Engineer: The target is a tetrapod S100-P-like protein: MTELETAVATIIDVFHNYAATEGDKYSLTKGELKTLVEKELPGILSSAKEKDGSEELLKDLDENDDNKLDLKNFVVFLASLATLGSKNVPPK

The starting minibinder is: PSRRETRRRIERLYRRLIRRARRRGFHRLGDEIERHMRAFERAAEDPATFRETVNNAKLNLYQFYLIYAYLLYLRAASGGEAAEAASQ

Analyst: Every structure and binding verdict here comes from computation, not experiment.

Engineer: What do R28Q and L61F do? In the binder, helix 2's R28 lies against the target's similarly charged K87, and helix 3's L61 meets the target's own L61.

Analyst: The modelled interface holds level, so the starting design remains the template. Q28 hydrogen-bonds to target K87 and F61 also reaches target L57, but together they bring no net gain.

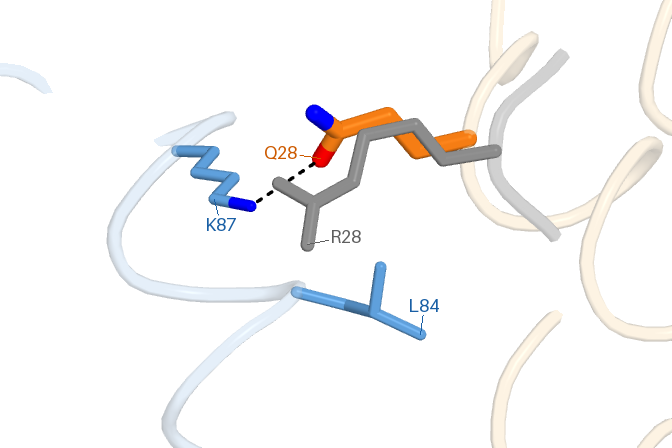
R28Q near target L84 and K87, with the old side chain gray, the new one orange and target residues blue. Throughout, dashed lines are the polar contacts of just the one model drawn; a bond that most other predictions lack is treated as absent in the text.

Engineer: And M37F with Y65F? Binder M37, in helix 2, has no stable target contact. Y65, in helix 3, hydrogen-bonds to target S54 and touches L58 and L61.

Analyst: The modelled interface improves, and this mutant becomes the template. F65 gives up the hydrogen bond but adds target A48 and L57, while F37 makes no lasting contact. A nonpolar ring probably suits this leucine-rich patch, though neither mutation is tested alone.

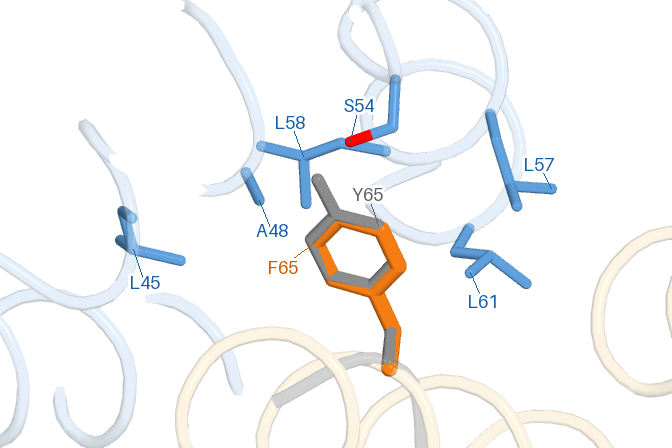
Y65F among target L45, A48, S54, L57, L58 and L61.

Engineer: What about E81A, in binder helix 4, where the glutamate has no consistent partner on the target?

Analyst: It leaves the modelled interface much the same and is not kept. Alanine finds no partner either, so the position likely contributes little.

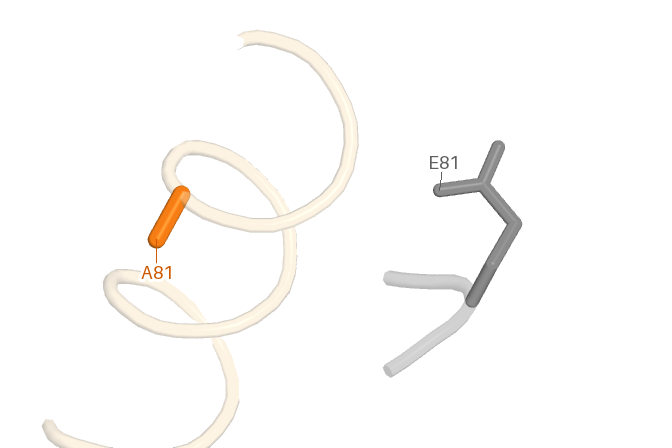
E81A, with the old binder overlaid on the new pose and no target residue near enough to draw.

Engineer: Helix 3's Y68 rests against D52 in a target loop and hydrogen-bonds to it. How does Y68H fare?

Analyst: The modelled interface deteriorates, so Y68 stays. Histidine keeps no regular target contact, perhaps because it cannot span the distance that tyrosine's hydroxyl does.

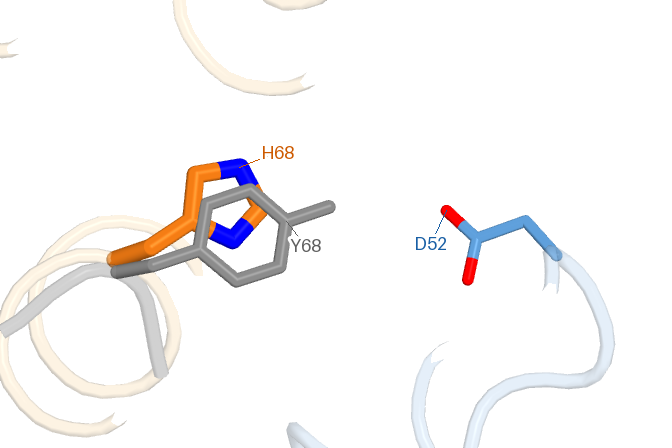
Y68H beside target D52.

Engineer: Take Y62R. This helix 3 tyrosine sits among target K30, L33, L61 and D62.

Analyst: With arginine, the modelled interface deteriorates, and the template stands. R62 forms salt bridges with target D62 and D65, but loses L33 and brings positive charge near K30. The new ion pairs apparently cannot replace the ring's packing.

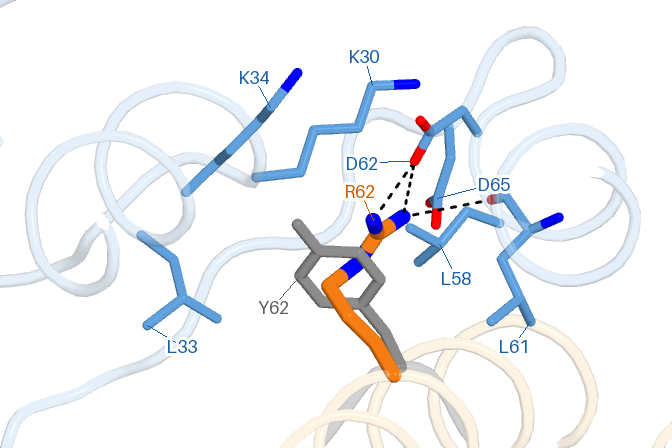
Y62R with target K30, L33, K34, L58, L61, D62 and D65.

Engineer: Back at binder L61, which touches target L61, what does L61Y do?

Analyst: The modelled interface deteriorates, and leucine stays. Y61 hydrogen-bonds to the backbone of target L57, but binder Y62 loses target D62 and binder F65 loses target A48. Phenylalanine was tolerated in an earlier pair, so the hydroxyl may be the trouble, although the templates differ.

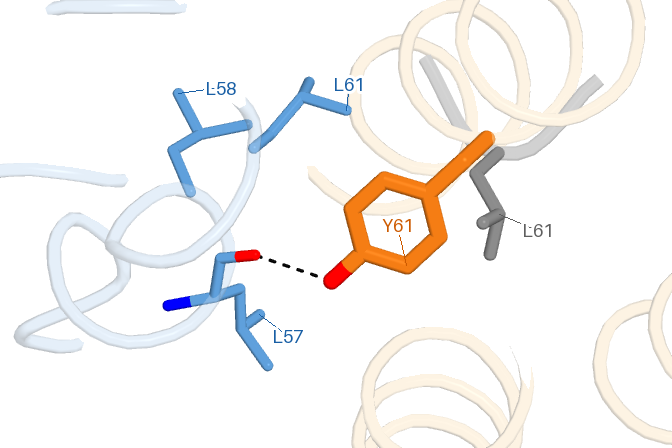
L61Y next to target L57, L58 and L61.

Engineer: How about Y70S with L72E? On helix 3, Y70 covers target I44 and L81, while L72 meets target A48 and D52.

Analyst: The modelled interface deteriorates sharply, and both are dropped. The complex cannot be placed reliably, so new contacts are unknown. Removing a large ring from hydrophobic partners could be responsible, as could putting an acid near target D52.

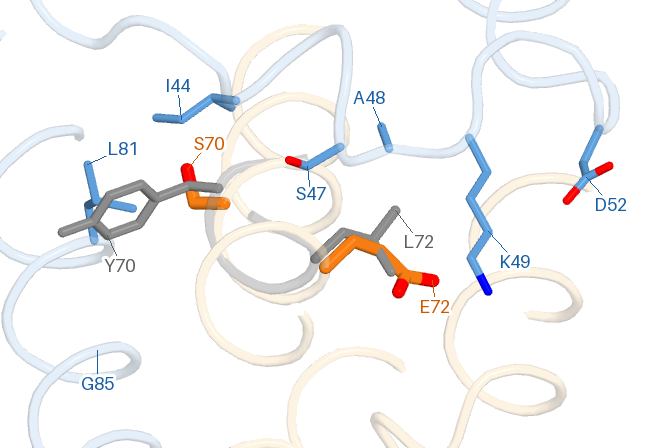
Y70S and L72E with target I44, S47, A48, K49, D52, L81 and G85.

Engineer: What of L13I with L17A, in binder helix 1? L13 contacts target L61, and L17 only grazes target L57.

Analyst: This pair makes the modelled interface deteriorate severely, so both leucines stay. I13 shifts to target L57 and D60, A17 loses touch, and binder F65 loses target L61. The leucines may brace helix 1 and the neighboring packing, but their roles cannot be separated.

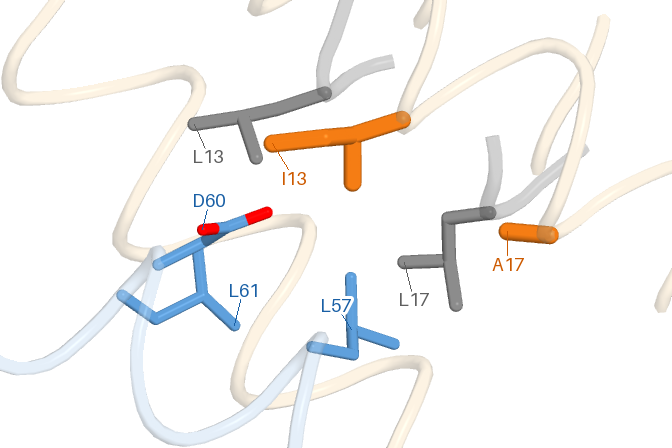
L13I and L17A facing target L57, D60 and L61.

Engineer: And S78E, at the end of binder helix 3, where serine has no steady hold on the target?

Analyst: The modelled interface is essentially unchanged, and so is the template. E78 merely brushes target K87 and N88, probably too loosely for its charge to help.

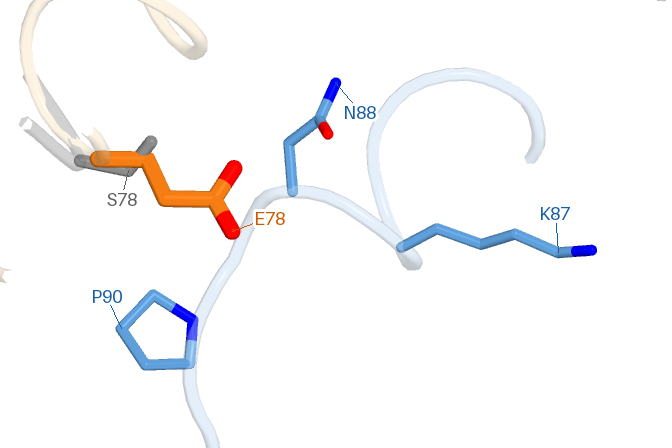
S78E near target K87, N88 and P90.

Engineer: Helix 3's A69 touches target I44. What happens with A69L?

Analyst: The modelled interface improves, making this the new template. L69 keeps target I44, adds S47 and A48, and hydrogen-bonds to S47 through its backbone. Binder L66 now reaches target I44 too. Leucine seems to fill space that alanine leaves open.

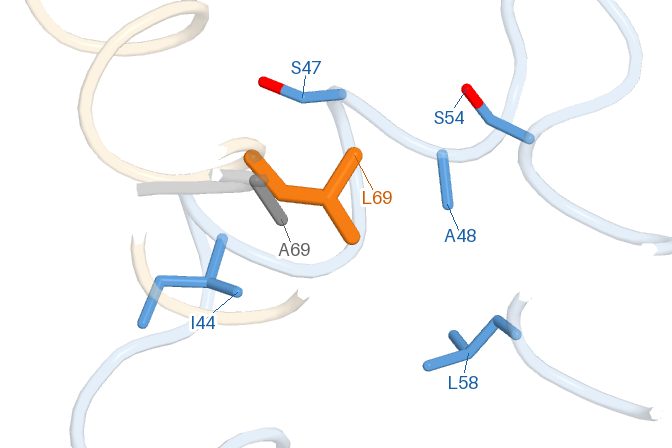
A69L among target I44, S47, A48, S54 and L58.

Engineer: In this template, binder L72 just skims target S47. How does L72F do?

Analyst: The modelled interface deteriorates, so it is set aside. F72 leans on target K51, while binder L66 loses target I44 and binder Q63 loses its hydrogen bond to target N73. The larger side chain may nudge helix 3 out of place.

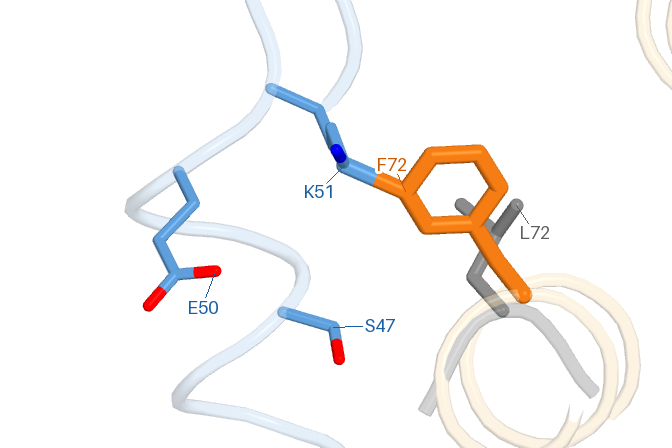
L72F beside target S47, E50 and K51.

Engineer: And L72R, replacing that same light touch on target S47?

Analyst: Again the modelled interface deteriorates, and L72 stays. R72 gains salt bridges to target E50 and D52 and hydrogen bonds to S47 and S54, yet binder L66 again loses target I44. Exposed polar contacts may not compensate for disturbed hydrophobic packing.

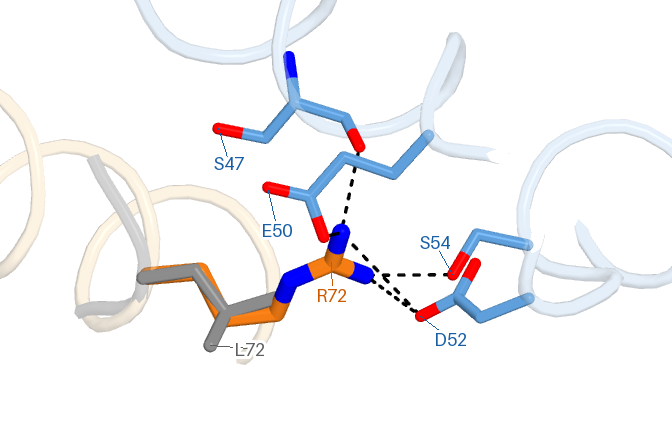
L72R with target S47, E50, D52 and S54.

Engineer: What about N55F with F65N, both in helix 3? N55 touches target N67, and F65 nestles among target S54, L57, L58 and L61.

Analyst: The modelled interface deteriorates steeply, and neither is kept. F55 still meets target N67. N65 hydrogen-bonds to the backbone of target S54 but loses target L61. A small polar group among leucines is the likelier culprit, though the pairing leaves that unproven.

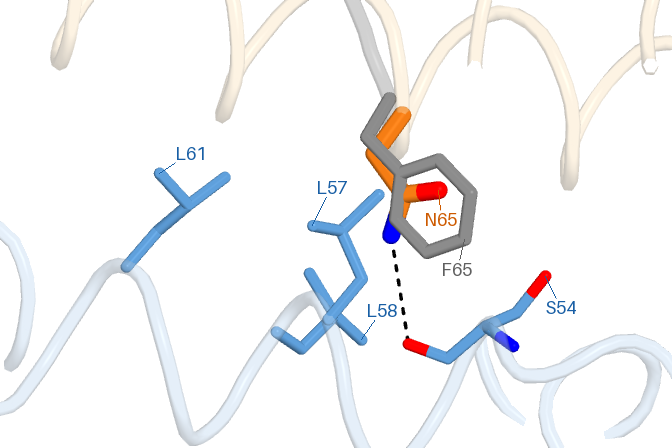
F65N against target S54, L57, L58 and L61.

Engineer: Consider R24V with L74Q. Helix 1's R24 forms salt bridges with target E50 and D52, and helix 3's L74 lies on target G85.

Analyst: Here the modelled interface deteriorates, and the template is retained. Neither new residue holds on to the target, and binder R20 also loses its salt bridge to target D52. Lost charge pairing, lost nonpolar cover, or both could explain it.

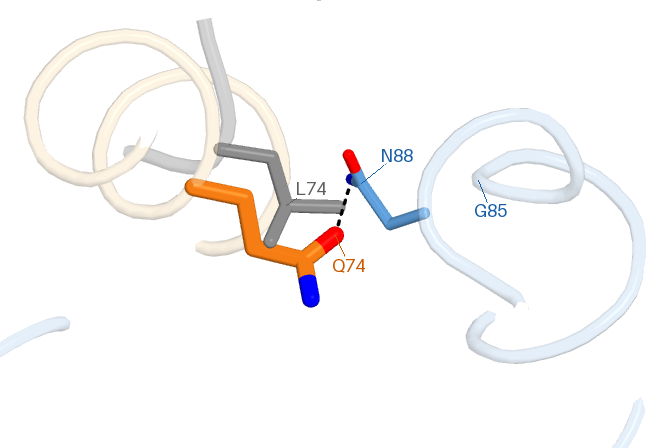
L74Q near target G85 and N88.

Engineer: What does R20Y do? This helix 1 arginine pairs with target D52, hydrogen-bonds to its backbone and to S54, and touches L57.

Analyst: The modelled interface deteriorates, so R20 remains. Tyrosine hydrogen-bonds to the backbone of target D52 and G53 and still touches L57, but the salt bridge is gone. That acidic loop seems to prefer a positive charge here.

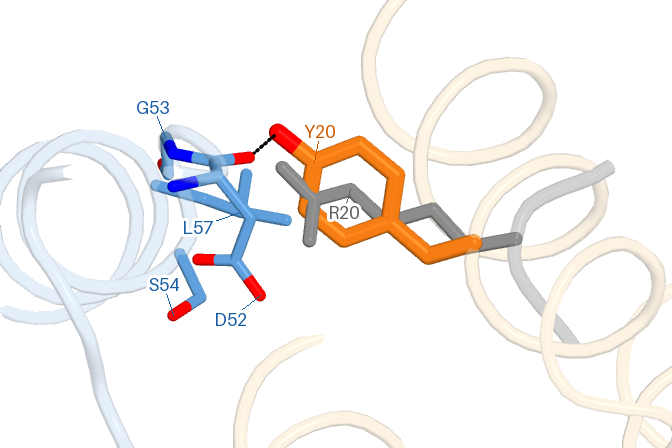
R20Y alongside target D52, G53, S54 and L57.

Engineer: And E32M, in binder helix 2, where glutamate makes no persistent target contact?

Analyst: The modelled interface improves, and the mutation is kept. M32 settles against target L84, probably extending the hydrophobic contact where a charged side chain offered little.

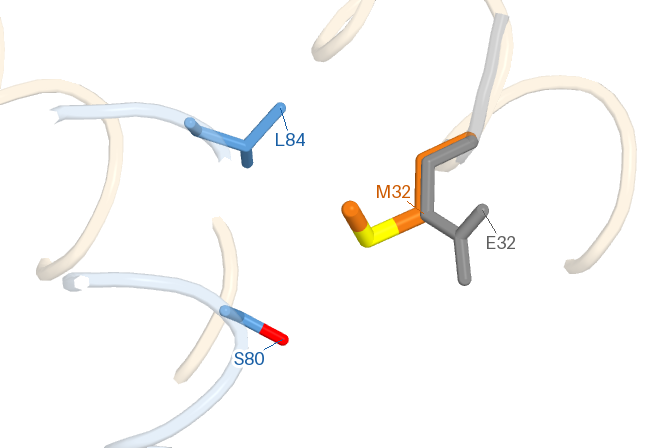
E32M next to target S80 and L84.

Engineer: Which design comes out best?

Analyst: That last mutant, carrying E32M, M37F, Y65F and A69L. Its modelled interface is confidently predicted and greatly improved over the start.

Its sequence is: PSRRETRRRIERLYRRLIRRARRRGFHRLGDMIERHFRAFERAAEDPATFRETVNNAKLNLYQFFLIYLYLLYLRAASGGEAAEAASQ

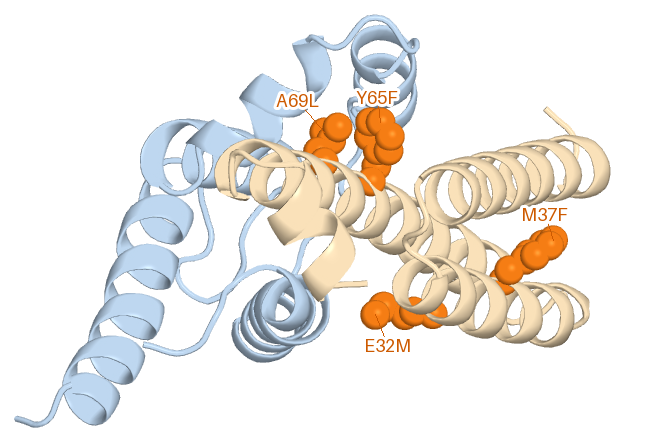
The final complex, with the target pale blue, the binder pale orange and side chains that differ from the start as orange spheres.

Engineer: So what does this target want from a binder?

Analyst: The predictions favor a hydrophobic face centered on binder helix 3. They favor aromatic rings at 62, against target K30 and L33, and at 65, against target L57, L58 and L61. Leucine suits 69, beside target I44 and A48, and methionine suits 32, against target L84. Binder L66, I67, Y70, L71 and L74 complete the surface over target I44, F77, L81, L84 and G85.

On helix 1, the predictions favor arginine at 20 for the target's acidic loop and, from paired mutations only, R24, L13 and L17. They also prefer tyrosine to histidine at binder 68 and leucine at 72, although neither is a main contact in the final model.

They disfavor tyrosine at binder 61, arginine at 62, phenylalanine or arginine at 72, and probably small polar residues at 65 or 70. Avoid trading hydrophobic packing for extra salt bridges or hydrogen bonds, which repeatedly fails to improve the modelled interface.